The binder covers a patch on a DUF4430 domain-containing protein from a Deltaproteobacteria bacterium, where loops and strands present aromatic side chains, exposed backbone and scattered charges. The starting design, a helical minibinder of 66 residues, meets this surface with its first two helices and the loop between them. Every structure and every change in binding described here comes from computation, not experiment.

Target sequence: MRPLSGVIVKTSTPGKFEKQMIEVTVTIDFGPTGRRPFEALVTVPDKSTVLDVLWNRLPVTTSPRYGMEHFVEEIDGVKNDFASDRGWRFEVNGRSSNVPAERYLVRNGDWIKWLYLVGSCS

Starting binder sequence: SEKEQELLGKGYVYVIKNYHDDEFLKKIAKSAKEELPEKVLRKVYEKLKKYSPEIAEKFKKLVGLN

This is the structural model for those sequences.
């Protein structure tokens, strides 16, 4: 079934006919848990978020907390533990992000690294 | 309980240290003001101040601490 909704309008009506796919690398460093790092190439639509990439590849638990709709609580069975000063954070291309994973739009060729770190609250 | 509130405070410190873009900090601070009593908000402020006085002062202003 072909949608006709965008035929007359030649604007860059995004996403309707141009579902571009991009490829990103995701690495999960489980820190002191002793688990081996996970690494994968992930193909996602253009305008996907860091969170979308993670959800595509691994079991993730999120919650509506801290002003976020989907704060990442747990990746592949490993939960934040703020009582023990341990938590998840991510980097893109070796740099930390000031915006949460649910808002960070990835680009083709990005390298996303999630880290489970001791001392995240210090 | 007081223990739950203290843990939520630690979570807010963690989140703000990582995600402190000005626009998002307003959302985090609004959430903190709604969930936490003033005593815990002050503890969050004091911990943030050791990390970044600039971020701590923005937080203090947004949640209305003296």
């Amino acid at each position: 079934m072909r949608p006709l909704s965008g035929v007359i309008v030649k604007t860059s009506t995004p996403g309707k006919f141009e579902k571009q796919m991009i490829e990103v690398t995701v690495t999960i460093d489980f820190g002191p848990t002793g688990r081996r790092p996970f690494e994968a190439l992930v193909t996602v639509p253009d305008k996907s978020t860091v969170l979308d990439v993670l959800w595509n590849r691994l079991p993730v638990t999120t919650s509506p907390r801290y002003g976020m709709e989907h704060f990442v609580e747990e990746i592949d069975g490993v939960k934040n533990d703020f009582a023990s000063d341990r938590g998840w954070r991510f980097e893109v291309n070796g740099r930390s992000s000031n915006v949460p994973a649910e808002r960070y739009l990835v680009r083709n060729g990005d390298w996303i690294k999630w880290l489970y770190l001791v001392g995240s609250c210090s | 309980s007081e223990k739950e509130q203290e843990l939520l405070g630690k979570g807010y410190v963690y989140v703000i240290k990582n995600y402190h873009d000005d626009e998002f900090l307003k959302k985090i601070a609004k959430s903190a003001k709604e969930e936490l009593p003033e005593k815990v908000l002050r503890k969050v402020y004091e911990k943030l101040k050791k990390y970044s006085p600039e971020i701590a002062e923005k937080f203090k202003k947004l949640v209305g601490l003296n």

## Valine 15 to phenylalanine

V15F enlarges the binder's Val15, which rests against the target's Tyr66 and Phe71 from the first helix. The mutation is computed to be strongly unfavorable. The ring also reaches the target's Met68 and Phe82, but the binder's Tyr19 and His20 lose interactions with target Asn98. The extra bulk probably displaces the neighboring loop.

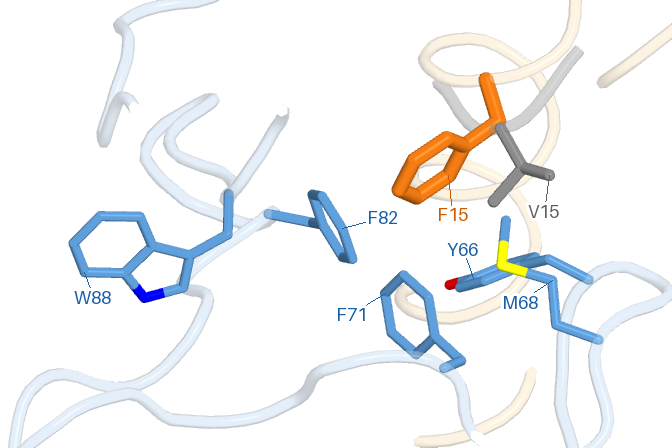
V15F beside the target's Tyr66, Met68, Phe71 and Phe82, with the old side chain gray, the new one orange and target residues blue. Dashes in these pictures mark polar contacts in a single prediction; the text counts only contacts that most of the models share.

## Lysine 17 to phenylalanine

K17F replaces a first-helix lysine that lies against Cys121, near the target's C-terminus. The design ranks about the same as the start and is set aside. Phenylalanine keeps the contact with Cys121, which apparently needs no positive charge.

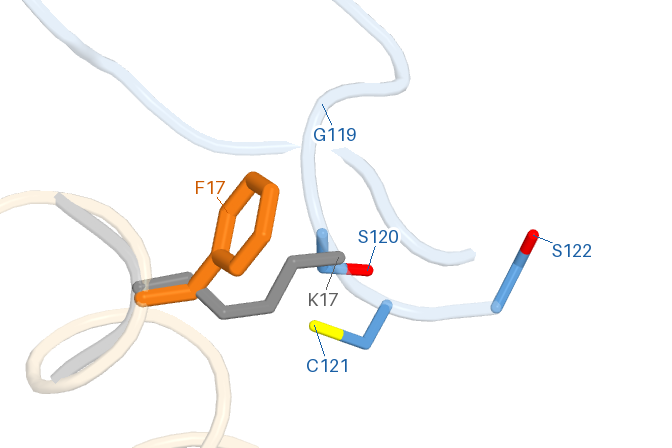
K17F near target residues Gly119 to Ser122.

## Serine 31 to arginine

In the binder's second helix, S31R alters a serine that only grazes the target's Tyr66 and Gly67. Predicted affinity is essentially unchanged, and the serine stays. Arginine merely brushes Gly67, seemingly finding no partner for its charge.

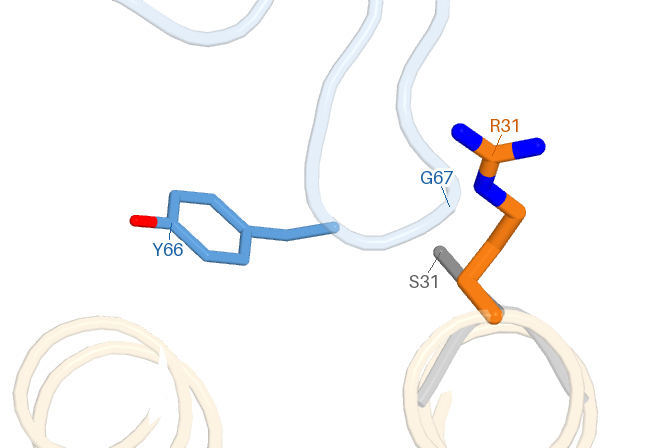
S31R with the target's Tyr66 and Gly67.

## Glycine 11 to glutamate

G11E adds a side chain to the first helix, where glycine scarcely meets the target's Tyr66 and Phe82. It is expected to enhance affinity, making this the best design so far. Glu11 packs against both rings, hydrogen-bonds to Tyr66 and forms a salt bridge with target Arg65. The binder's Lys10 trades its packing on Phe82 for a hydrogen bond to that residue's backbone and a salt bridge with target Asp85. Glutamate appears to fill a vacancy while satisfying the polar groups around it.

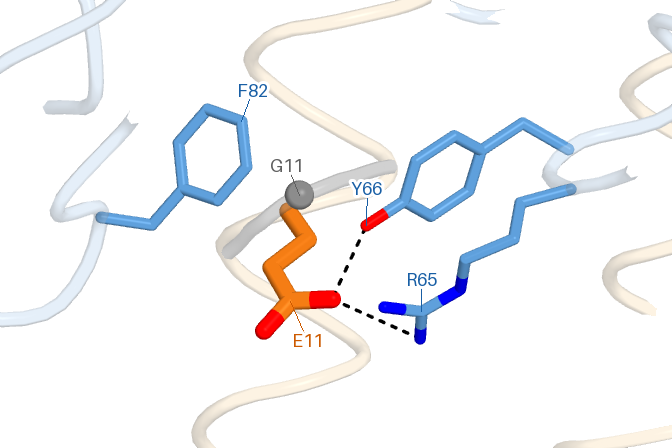
G11E among the target's Arg65, Tyr66 and Phe82.

## Tyrosine 12 to glutamate

With Glu11 in place, Y12E changes the adjacent binder tyrosine, which packs against the target's Tyr66. The design ranks far worse. No reliable binding pose emerges, so its contacts cannot be interpreted, though losing an aromatic partner for Tyr66 is a plausible cause.

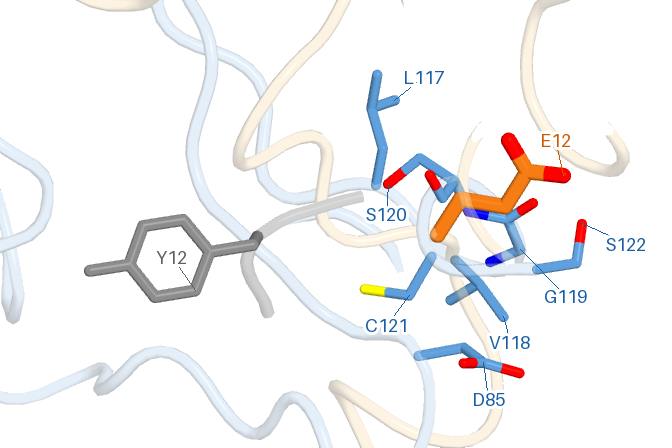
Y12E laid onto the earlier design's pose, with the target's Asp85 and Leu117 to Ser122.

## Glutamate 23 to glutamine

E23Q neutralizes a second-helix glutamate that pairs with target Arg103 in the starting design but has no stable contact in the best design so far. The mutation is computed to be roughly neutral and is not kept. Gln23 only skims Arg103, suggesting that this charge contributes little here.

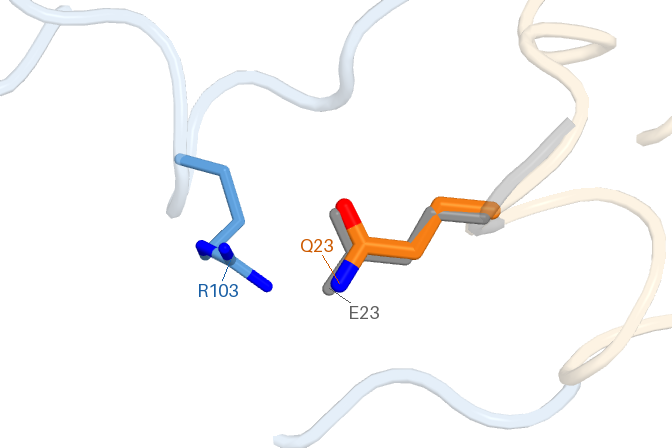
E23Q beside the target's Arg103.

## Glutamate 11 to glutamine

E11Q removes the charge from the binder residue that bridges to Arg65 and touches Tyr66 and Phe82 on the target. It is expected to reduce affinity. Glutamine retains the packing and the hydrogen bond to Tyr66, but the salt bridge disappears, as does the bond from binder Lys10 to the Phe82 backbone. Since the two side chains are similar in shape, the charge itself probably matters.

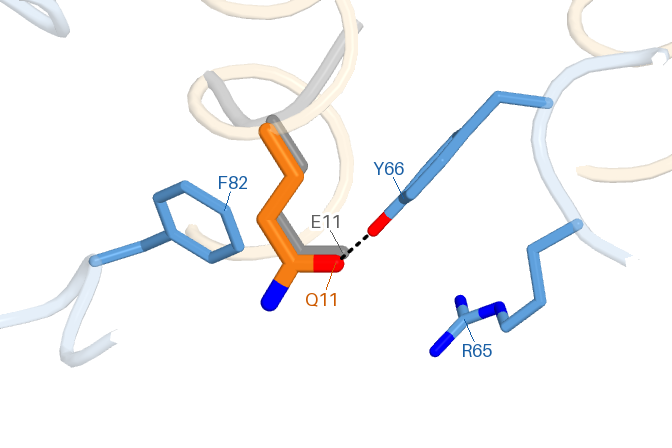
E11Q with the target's Arg65, Tyr66 and Phe82.

## Glutamate 11 to phenylalanine

E11F puts a ring in place of the same glutamate, with its Arg65 salt bridge and Tyr66 hydrogen bond. The result ranks far worse. Phe11 packs against Tyr66 and Phe82 but makes neither polar interaction, and the binder's Lys10 loses its links to Phe82 and Asp85. Although binder Glu35 now pairs with Arg65, that and aromatic packing seem a poor substitute.

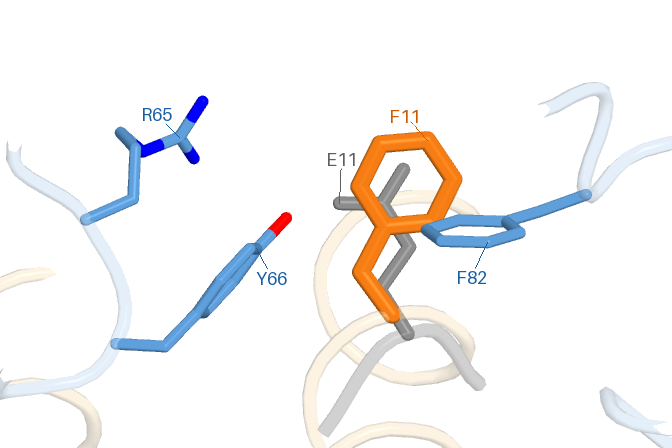
E11F amid the target's Arg65, Tyr66 and Phe82.

## Tyrosine 12 to isoleucine

Y12I swaps the binder ring lying against target Tyr66 for a branched aliphatic side chain. A large reduction in affinity is expected. Ile12 still touches Tyr66, and contacts elsewhere are both gained and lost, so they offer no clear explanation. Taken with Y12E, the result suggests that the position needs tyrosine's size or flat face, beyond simple hydrophobicity.

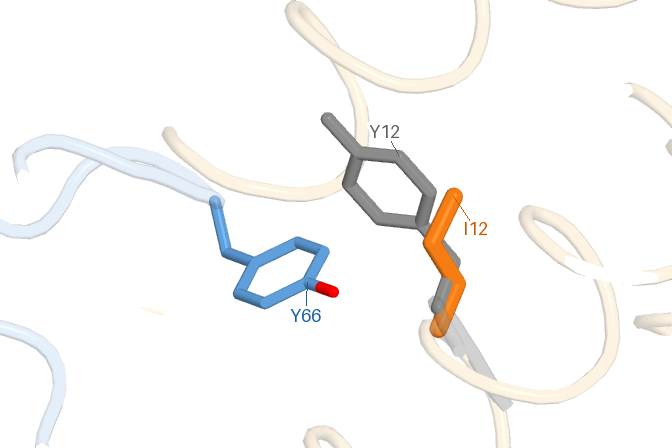
Y12I next to the target's Tyr66.

## Glutamate 11 to aspartate

E11D shortens the binder's acidic side chain that contacts target Arg65, Tyr66 and Phe82. This is computed to be highly unfavorable. Asp11 keeps its interactions with both aromatic residues but not the salt bridge, and binder Lys10 again loses its polar partners. With one methylene fewer, the carboxylate may sit near the rings without reaching a compensating charge, which could explain why it fares worse than neutral glutamine.

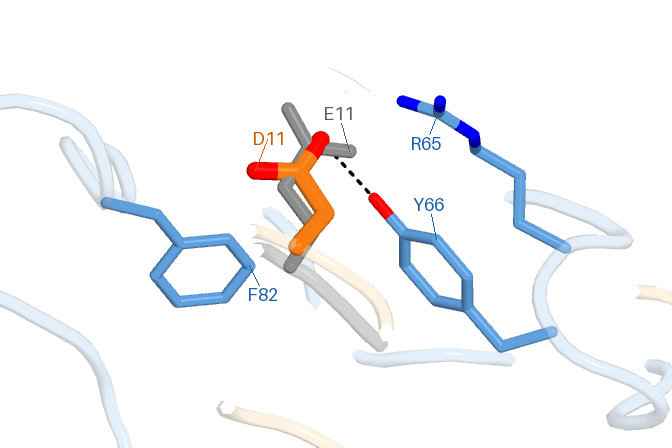
E11D with the target's Arg65, Tyr66 and Phe82.

## Leucine 7 to glutamate

Earlier in the first helix, L7E replaces a leucine that covers the target's Phe82 and Ala83. The design ranks much worse. Glu7 holds no consistent contact, and binder Lys10 lets go of Phe82 and Asp85. A carboxylate is probably ill suited to this nonpolar spot.

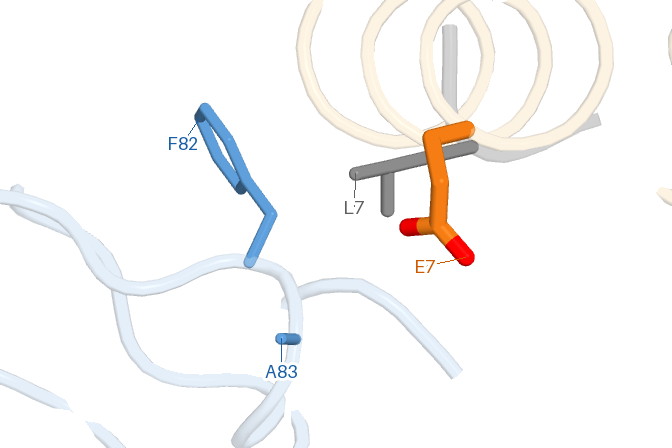
L7E near the target's Phe82 and Ala83.

## Lysine 17 to methionine

K17M changes a binder lysine that now only brushes the target's Ser120 and Ser122. The mutation is computed to be favorable, and G11E+K17M becomes the best design so far. Met17 has no lasting target contact, while Tyr51 in the binder's third helix gains one with target Cys121 and binder Tyr14 leaves Ser120. The benefit may be indirect; charge removal alone is a doubtful explanation, since K17F made no difference to the starting design.

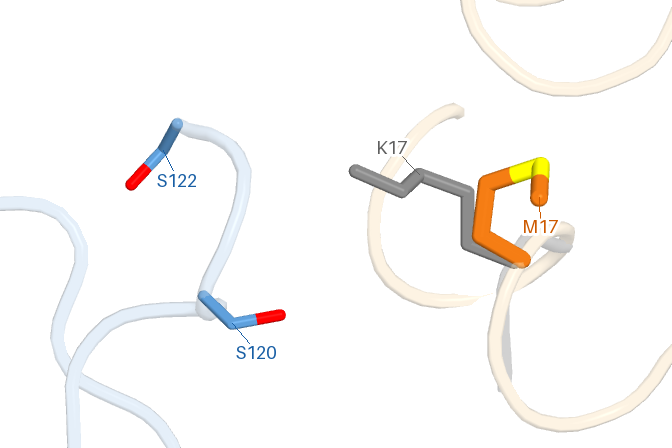
K17M with the target's Ser120 and Ser122.

## Leucine 8 to histidine

L8H alters a first-helix leucine in light contact with the target's Arg65 and Tyr66. It is expected to reduce affinity sharply. His8 still grazes Arg65, and so small a contact change does not account for the result. Leucine may help stabilize the binder itself.

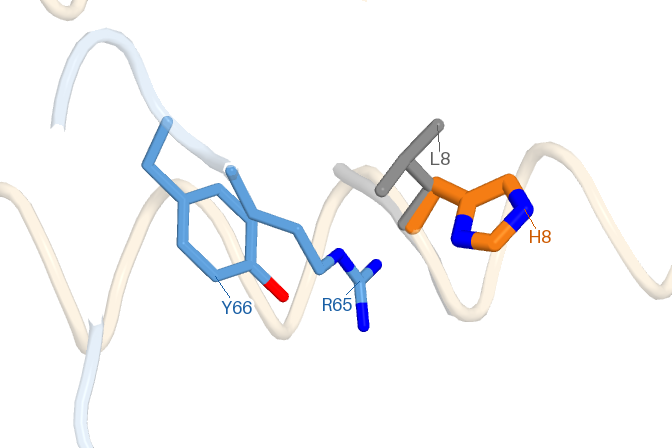
L8H beside the target's Arg65 and Tyr66.

## Asparagine 18 to histidine

At the end of the first helix, N18H replaces an asparagine at the fringe of the target's Arg89, Ser97 and Asn98. This design ranks worse. His18 packs against Arg89, so closer contact brings no predicted benefit, for reasons the contacts leave unclear.

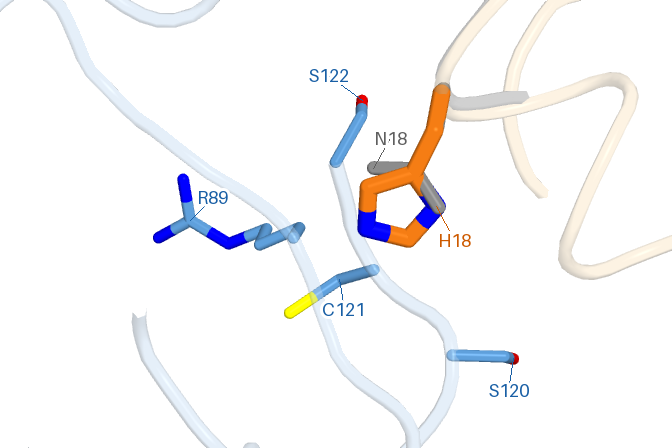
N18H with the target's Arg89 and Ser120 to Ser122.

## Phenylalanine 24 to methionine

F24M replaces a second-helix ring that lies against the target's Val99, Pro100 and Arg103. The change is computed to be strongly unfavorable. Met24 packs on target Met68 and Pro100 instead, and binder Asp21 loses its packing on Asn98. Methionine may give up the ring's contact with Arg103 without offering that residue anything in return.

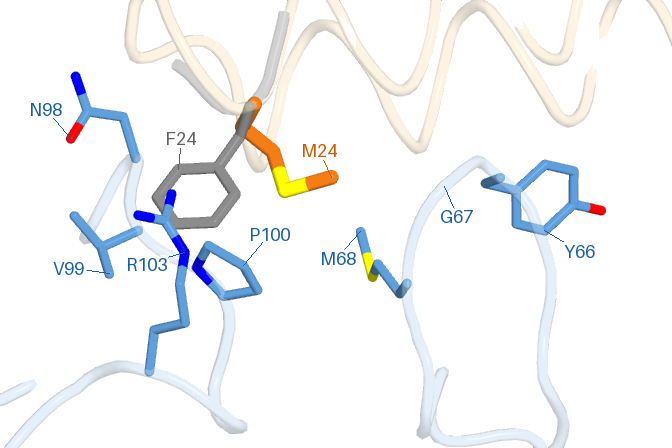
F24M among the target's Met68, Val99, Pro100 and Arg103.

## Phenylalanine 24 to serine

F24S substitutes a small polar residue for the same ring on Val99, Pro100 and Arg103. The design ranks better and is kept. Ser24 hydrogen-bonds to target Arg103, which also gains a salt bridge with binder Asp21 and packing from Glu23. Asp21 loses its packing on Asn98 here too, so that loss is unlikely to explain the methionine result. Serine probably makes room for Arg103 to settle among polar partners.

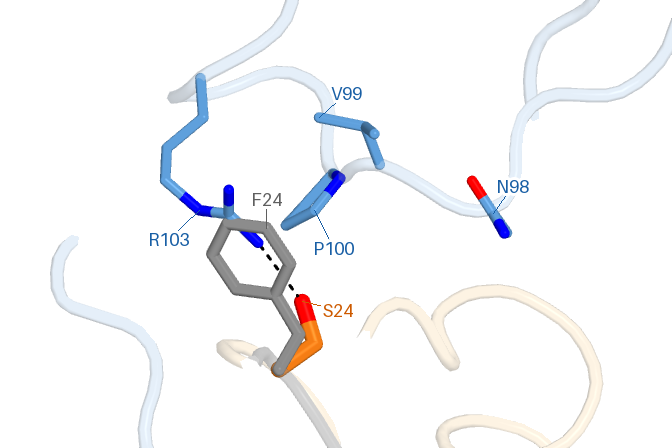
F24S with the target's Asn98, Val99, Pro100 and Arg103.

## The resulting design

The best design overall is G11E+K17M+F24S, which ranks far better than the start and has a confidently predicted interface.

Final binder sequence: SEKEQELLGKEYVYVIMNYHDDESLKKIAKSAKEELPEKVLRKVYEKLKKYSPEIAEKFKKLVGLN

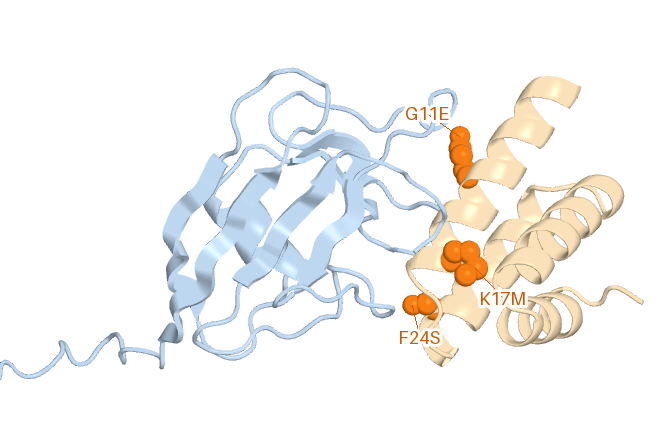
The whole final complex, with the target pale blue, the binder pale orange and side chains that differ from the start as orange spheres.

Along the first helix, the predictions favor a close fit to the target's aromatic residues: Leu7 on Phe82 and Ala83, Tyr12 on Tyr66, and a compact Val15 against Tyr66 and Phe71. Position 11 calls for glutamate, with both the charge and the reach to pair with target Arg65. Leucine at 8, methionine at 17 and asparagine at 18 are preferred for less evident reasons. In the second helix, a small hydrogen-bonding residue at 24 suits target Arg103, while the mutations tried at 23 and 31 matter little.

The modelled interface also rests on binder residues that were never varied. Lys10 pairs with target Asp85, Tyr14 bonds to the Trp88 backbone, Tyr19 sits among Met68, Phe90, Val99 and Pro100, and His20 and Asp21 make backbone hydrogen bonds with Asn98. The predictions argue against an acid at 7, histidine at 8 or 18, a shorter or uncharged replacement for Glu11, loss of the ring at 12, added bulk at 15 and methionine at 24.